# Nanobody substitutions against a Peronosporaceae protein

The target is the saccharopine dehydrogenase NADP binding domain-containing protein from Peronosporaceae.

Target sequence: MPSTRNVTDKRFDVVVYGATGFTGSLVARYVAAESESAVGNPSAIKWALAARSATKLTQVKEQLKTELPEVDPALIDAIPVVVADSSNEESLVQMVQQTKVVVSLVGPYKLYGELLIKACAENGGALL

Starting nanobody (VHH) sequence: EVQLVESGGGLVQAGGSLRLSCVASGIDIELVGMAWYRQPPGNERDWVATIGSTATSYADSVKGRFTVSRDNAKNTLYLQMNSLEPEDTATYYCWDLAYHIWGQGTLVTVSS

All structures and binding outcomes here are computed predictions, and none comes from an experiment.

## CDR3 and CDR1 at the target helices and Arg11

Mutant 1 carries Leu97Tyr in CDR3 (numbering runs sequentially along each chain) and ranks better than the starting design. The starting nanobody has no reliable placement on the target, so Leu97 has no contacts to compare. Tyr97 rests against the target's helical residues Ser35, Leu75 and Ala78. Its broad ring plausibly covers this mostly nonpolar patch better than leucine can. This mutant becomes the template, the best design so far, on which further substitutions are made.

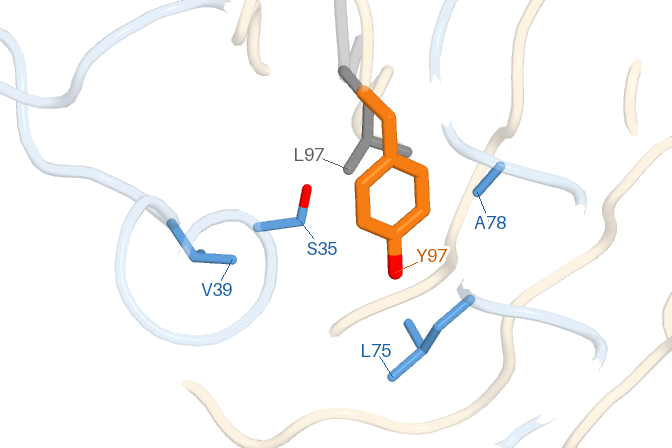
Leu97Tyr beside target Ser35, Val39, Leu75 and Ala78, with the old side chain in gray, the new one in orange and target residues in blue. In every panel, a dashed line is a polar contact in that particular model; the text follows the consensus of the predictions, so the two can differ.

Mutant 2 combines Val32Asp in CDR1, Ser53Gln in CDR2 and Tyr99Ile in CDR3, and is predicted to boost binding. Val32 only grazes target Arg11, whereas Asp32 forms a salt bridge with it. Position 53 goes from a faint contact with target Asp77 to a backbone hydrogen bond. Ile99 gives up the tyrosine's packing against Arg11 and just brushes that residue and target Lys46. Elsewhere, binder Trp95 gains contact with target Gly40. Pairing a carboxylate with the arginine is an appealing explanation, but no substitution is isolated here. All three pass into the new template.

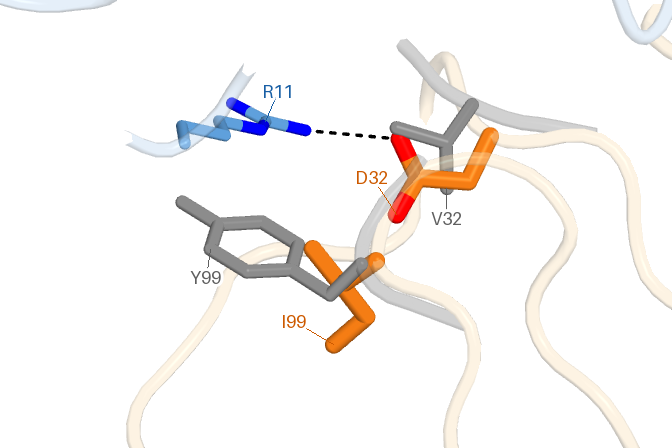
Tyr99Ile and Val32Asp with target Arg11.

## CDR2, CDR3 and the surface around target Ala74 and Val39

Mutant 3, with Asp32Ser and Gly33Gln in CDR1 and Thr50Ile in CDR2, ranks far worse than the template. In the template, Asp32 pairs with target Arg11, Gly33 lies lightly against target Ala78, and Thr50 sits on target Ala74. The mutant cannot be placed with confidence, so its contacts are unknown. Loss of the negative charge could be responsible, as could crowding of the target helix by the larger side chains. The template stays.

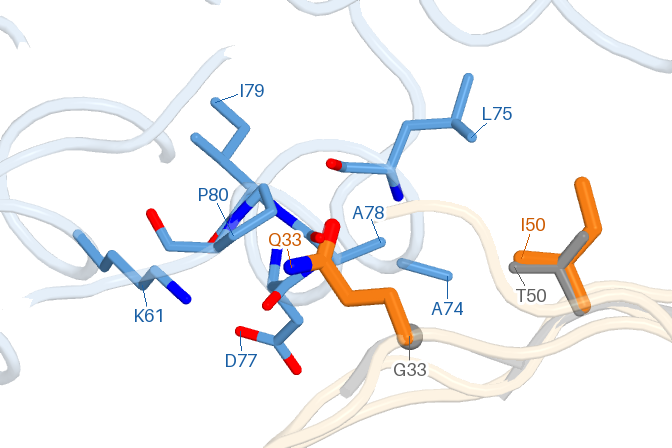
Gly33Gln and Thr50Ile, laid onto the template's pose, near target Ala74, Leu75, Asp77 and Ala78.

Mutant 4 brings together Thr50Ser and Thr56Ile in CDR2 with His100Phe in CDR3, and is predicted to bind far worse. The template's Thr50 packs against target Ala74, Thr56 skims the same alanine, and His100 lies against target Ala44 and Lys46. No dependable complex emerges for the mutant. Serine removes a methyl group, isoleucine replaces a hydroxyl with hydrocarbon, and phenylalanine removes the ring nitrogens, but this result cannot separate their effects. None is kept.

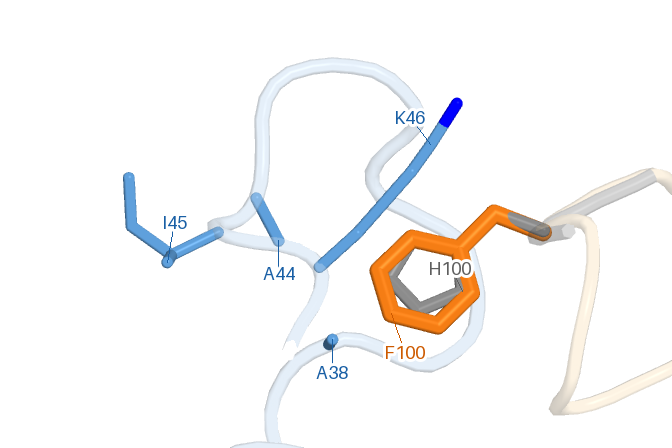
His100Phe with target Ala38, Ala44, Ile45 and Lys46.

In mutant 5, Gly52Arg and Thr54Asn in CDR2 plus Trp95Val in CDR3 are predicted to diminish binding sharply. Before the change, Gly52 is just within reach of target Ala74 and Asp77, Thr54 hydrogen-bonds to target Lys65 and Asp77, and Trp95 covers target Val39 and Gly40. Afterwards the nanobody's position is uncertain. Added bulk at 52, altered hydrogen-bond geometry at 54 and loss of the large ring at 95 are all possible causes. The template is unchanged.

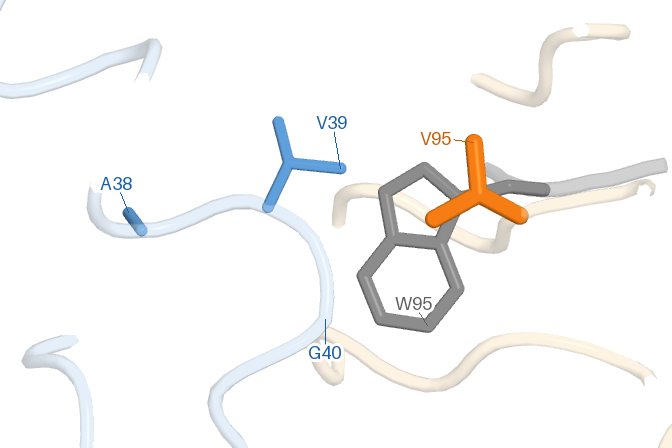
Trp95Val with target Ala38, Val39 and Gly40.

Mutant 6 has the single CDR3 substitution Ala98Tyr and ranks far worse. Ala98 nestles against target Pro80, in a loop, while the tyrosine version has no trustworthy docked arrangement. The likely reason is that a space suited to a methyl group cannot take a phenol ring. Tyrosine thus helps at 97 and harms at the very next position, and the template keeps Ala98.

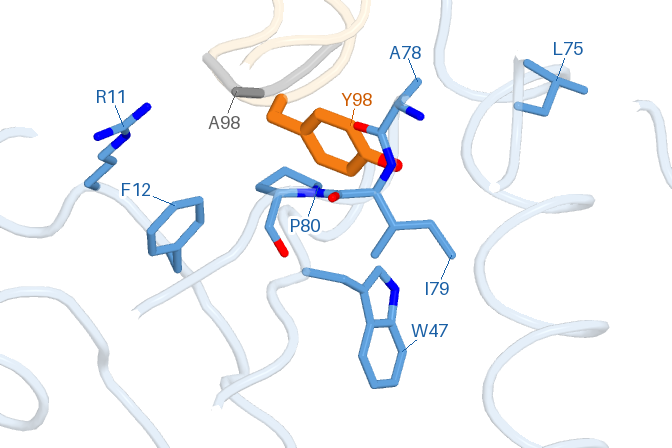
Ala98Tyr, laid onto the template's pose, among target residues including Arg11, Phe12, Trp47 and Pro80.

Mutant 7 carries Gly52Lys and Ala55Thr in CDR2 and His100Tyr in CDR3, and is predicted to bind much worse. In the template, Gly52 lies at the edge of target Ala74 and Asp77. Ala55 fits against target Pro73 and Ala74 and makes a backbone hydrogen bond to Asp77, while His100 meets target Ala44 and Lys46. The mutant yields no reliable complex. Every substitution adds bulk, so crowding is a reasonable inference, although it cannot be assigned to any one site. The mutant is set aside.

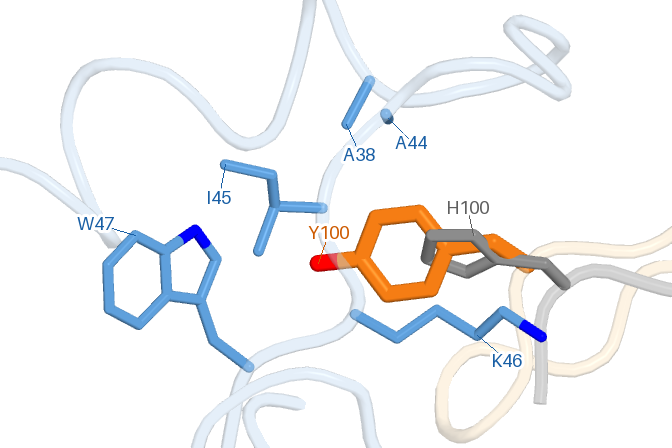
His100Tyr with target Ala38, Ala44, Ile45, Lys46 and Trp47.

## CDR2 and CDR1 beside target Ala74 and Val81

Mutant 8, Thr56Met in CDR2, ranks about level with the template. Threonine and methionine both make only glancing contact with target Ala74. The longer, more hydrophobic side chain finds no new partner, which suggests that this position contributes little to the interface. Thr56 stays.

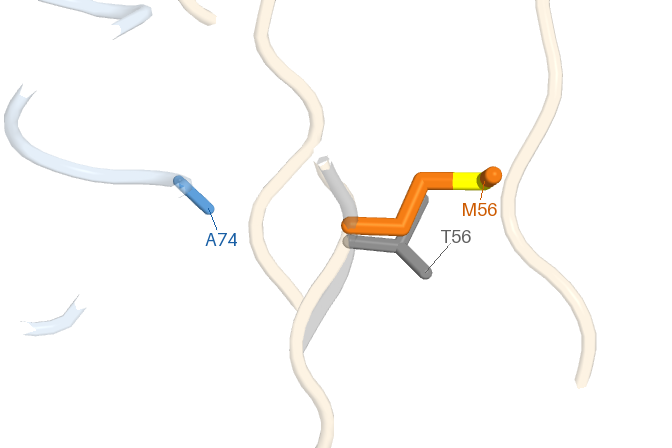
Thr56Met beside target Ala74.

With Leu31Phe in CDR1, mutant 9 leaves predicted binding essentially unchanged. Leu31 has a marginal contact with target Val81, and Phe31 has no consistent contact with the target at all. Binder Trp95 also loses its packing against target Gly40, at no evident cost. An aromatic ring apparently adds nothing when it has no surface to lie on, and the template retains leucine.

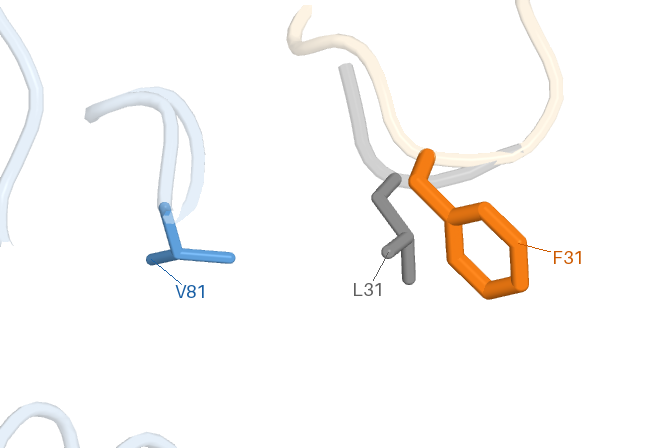
Leu31Phe beside target Val81.

## The CDRs at target Val39, Arg11 and Asp72 to Ala78

Mutant 10 makes the CDR3 substitution Trp95Leu, which is predicted to diminish binding greatly. Tryptophan lies across target Val39 and Gly40, and leucine hardly reaches them. The effect extends to CDR2, where Gln53 and Thr54 lose their backbone hydrogen bonds to target Asp77 and Thr54 loses its bond to target Lys65. New packing between binder Ile99 and target Lys46 does not compensate. Hydrophobicity alone seems insufficient at 95, and the broad indole may help set the angle of the whole nanobody. Trp95 is retained.

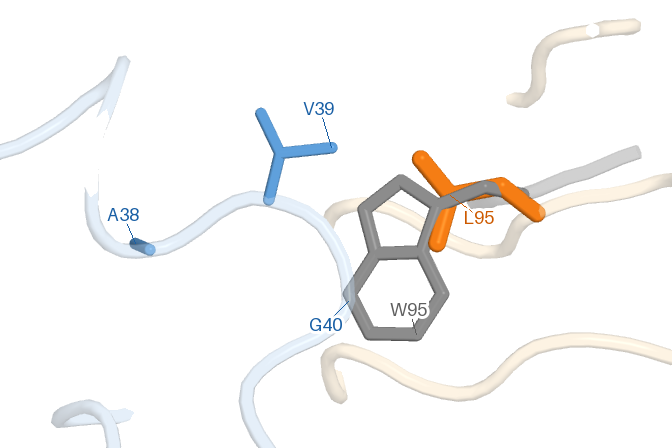
Trp95Leu with target Ala38, Val39 and Gly40.

Thr50Ser alone, in CDR2, makes mutant 11 rank far worse. Threonine's close contact with target Ala74 becomes a faint one with serine. Binder Ala55 also loses its packing against Ala74, Tyr97 against target Ser35, and Ala98 against target Pro80, although Tyr97 picks up target Val39. Serine keeps the hydroxyl, so threonine's methyl group and branched shape probably help seat the nanobody on the helix. This substitution could by itself account for mutant 4, though that does not show the other two there to be harmless. The template keeps Thr50.

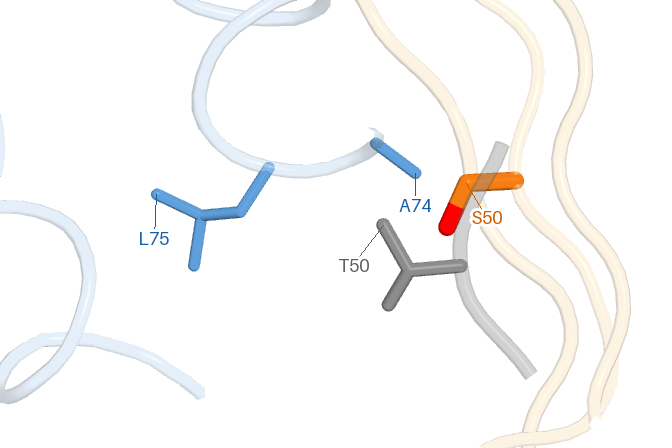
Thr50Ser with target Ala74 and Leu75.

Mutant 12 carries Ile99Phe in CDR3 and is predicted to bind about as well as the template. Isoleucine only brushes target Arg11 and Lys46, while phenylalanine packs against Arg11 as the original tyrosine does. Extra nonpolar contact with this charged residue appears to bring little benefit, and the substitution is not adopted.

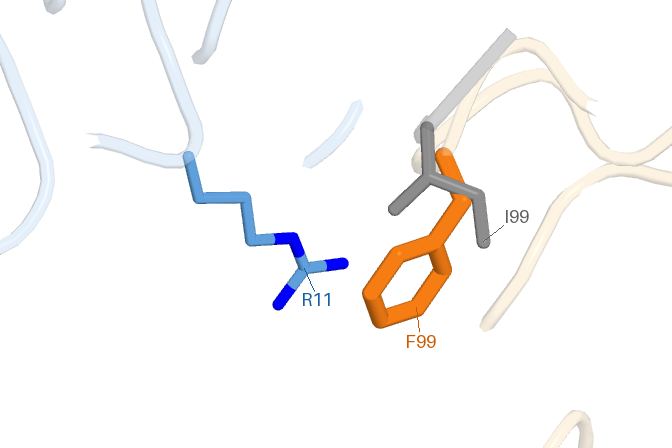
Ile99Phe beside target Arg11.

Mutant 13 combines Leu31Asn and Gly33Arg in CDR1 with Ser57Val in CDR2, and ranks much worse. The template's Leu31 and Gly33 lightly touch target Val81 and Ala78, respectively, and Ser57 hydrogen-bonds to target Asp72. The mutant's placement is too uncertain to read contacts from. Valine cannot make serine's side-chain hydrogen bond, and arginine may not fit where glycine sits. As in mutant 3, Gly33 changes alongside other residues, so its role remains unproven. The template stands.

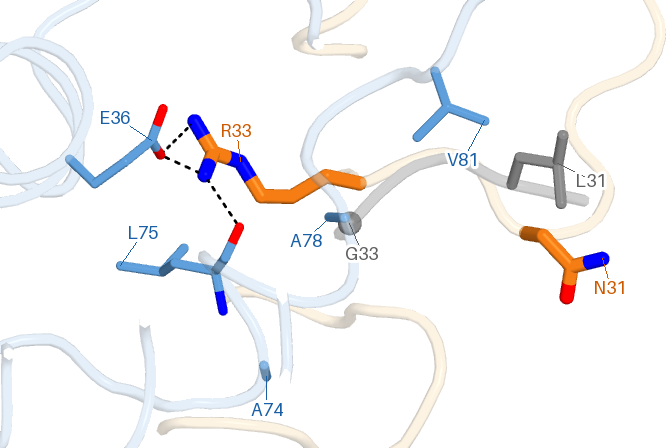
Gly33Arg and Leu31Asn with target Glu36, Ala74, Leu75, Ala78 and Val81.

Mutant 14 has Trp95Val on its own and is predicted to bind far worse. With the CDR3 indole that covers target Val39 and Gly40 removed, no credible complex is found. Valine is shorter still than leucine, so both results fit a need for a large side chain here. The substitution is enough to explain mutant 5, which leaves the effects of Gly52Arg and Thr54Asn unknown. It is not carried forward.

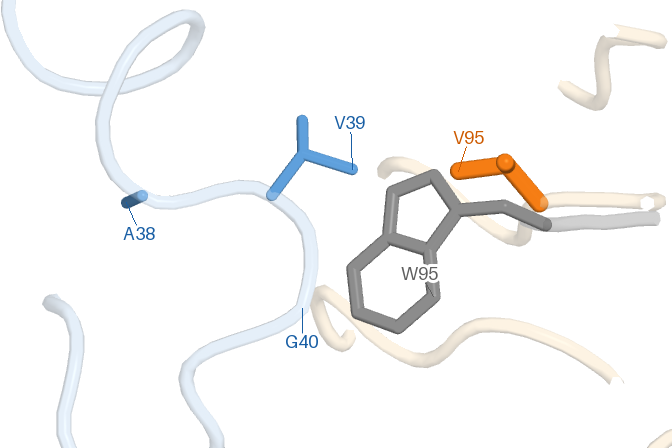
Trp95Val beside target Ala38, Val39 and Gly40.

Ser57Gly in CDR2 gives mutant 15, which ranks worse. Serine's hydrogen bond to target Asp72 disappears, leaving glycine in weak contact with Asp72 and Ala74. Binder Ala55 gains packing against target Asp77, but this does not make up the difference. A hydroxyl is a natural donor to a carboxylate, and glycine may also loosen the backbone. The penalty is smaller than those at positions 50 and 95, and Ser57 stays.

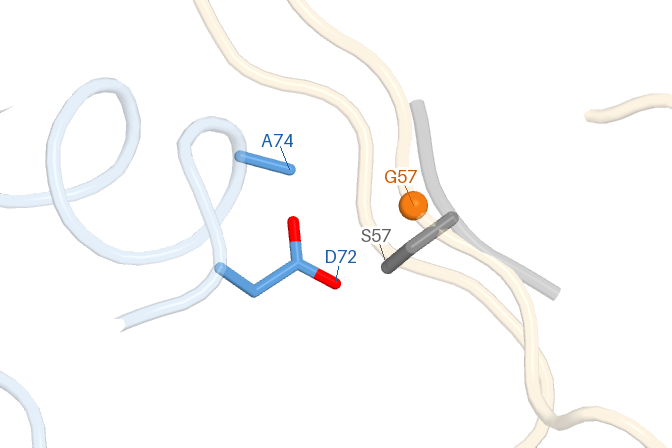
Ser57Gly with target Asp72 and Ala74.

## The target's N-terminal arginines and the helix at Ala74

Mutant 16 introduces Ile99Glu in CDR3 and is predicted to bind better. Where isoleucine only skims target Arg11 and Lys46, glutamate forms salt bridges with target Arg5 and Arg11 and packs along Arg11. The nanobody's framework joins in: Glu1 contacts target Thr4, and Val2 lies against Arg5 and shares a backbone-to-backbone hydrogen bond with it. Since phenylalanine also packs against Arg11 without any gain, negative charge is the likely advantage, perhaps by drawing in the target's N-terminal segment. This mutant becomes the template.

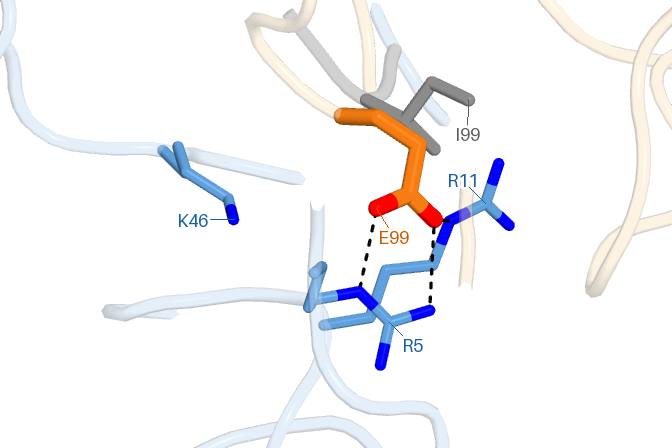
Ile99Glu with target Arg5, Arg11 and Lys46.

In mutant 17, Asp32Val in CDR1 with Tyr97Ala and Glu99Tyr in CDR3 is predicted to diminish binding severely. In the template, Asp32 pairs with target Arg11, Glu99 with target Arg5 and Arg11, and Tyr97 covers target Leu75 and Ala78. The mutant has no well-defined position on the target. Val32 and Tyr99 are compatible with a defined complex in mutant 1, which casts suspicion on the loss of the ring at 97, but removing the acidic residues may contribute too. The template is kept.

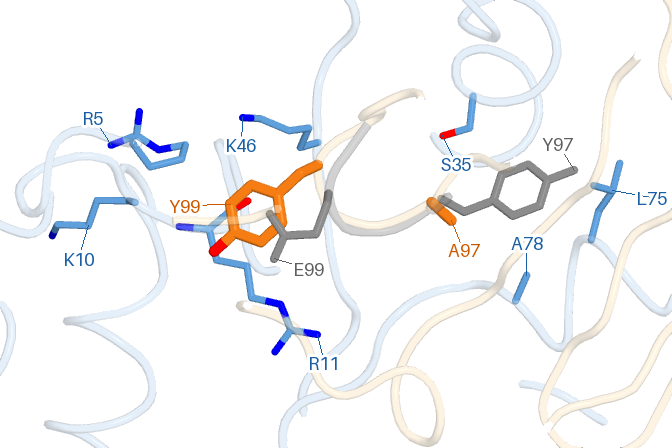
Tyr97Ala and Glu99Tyr with target residues including Arg5, Arg11, Leu75 and Ala78.

Mutant 18, Thr56Ile in CDR2, makes no appreciable difference to the ranking. Isoleucine, like threonine, scarcely meets target Ala74. Together with the methionine result, this suggests a tolerant position where added hydrophobicity earns nothing. The template keeps Thr56.

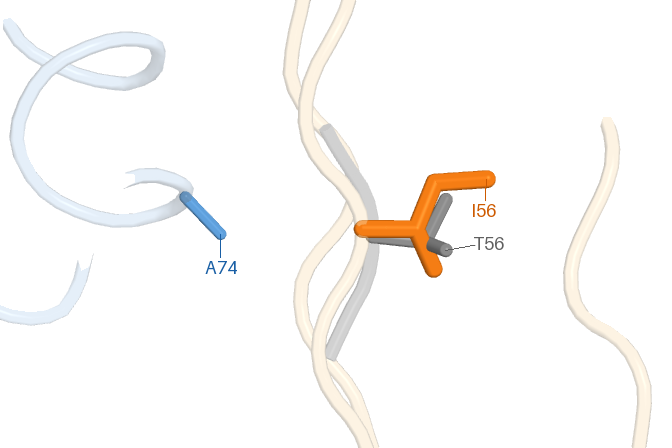
Thr56Ile beside target Ala74.

## The whole interface

The best design overall is mutant 16, which ranks far better than the start and has a confidently predicted interface. It differs from the starting nanobody by Val32Asp, Ser53Gln, Leu97Tyr and Tyr99Glu.

Final sequence: EVQLVESGGGLVQAGGSLRLSCVASGIDIELDGMAWYRQPPGNERDWVATIGQTATSYADSVKGRFTVSRDNAKNTLYLQMNSLEPEDTATYYCWDYAEHIWGQGTLVTVSS

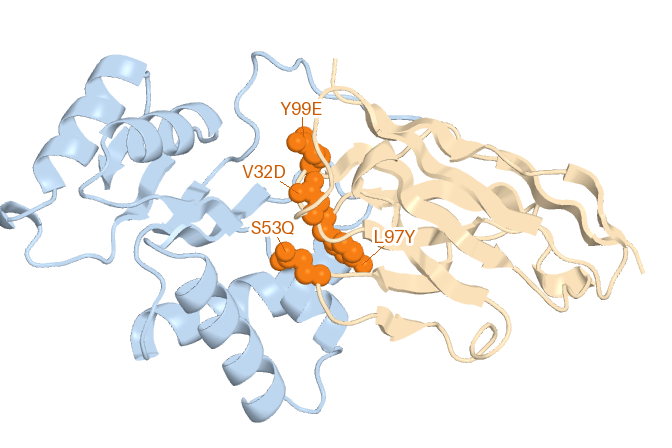
The final complex, with the target in pale blue, the nanobody in pale orange and the side chains that differ from the start as orange spheres.

The predictions favor acidic side chains facing the target's N-terminal arginines: Glu99 for Arg5 and Arg11, and Asp32 for Arg11, although only Glu99 is tested alone. In the modelled complex, binder residues 1 to 3, Ile101, Trp102 and Gln104 also hold the target segment from Pro2 to Val7 through packing and hydrogen bonds.

On the nonpolar patches, the favored residues in CDR3 are large aromatics beside a small neighbor. In the final design, Trp95 covers target Ala38 and Val39, Tyr97 covers target Leu75 and Ala78, and Ala98 fits against target Phe12 and Pro80. In CDR2, the predictions favor compact residues with hydroxyl groups, namely the branched Thr50 against target Ala74 and Ser57 bonded to target Asp72. Binder Thr54, Ala55 and His100 also make close contacts, but their individual importance is untested.

The substitutions to avoid, by these predictions, are those that shrink Trp95, trim Thr50 to serine, strip the hydroxyl from Ser57 or put a bulky ring at 98. Large replacements for Gly33 and Gly52 are suspect, though they appear only in combinations. Larger hydrophobic side chains at binder positions 31, 56 and 99 bring no predicted gain in binding.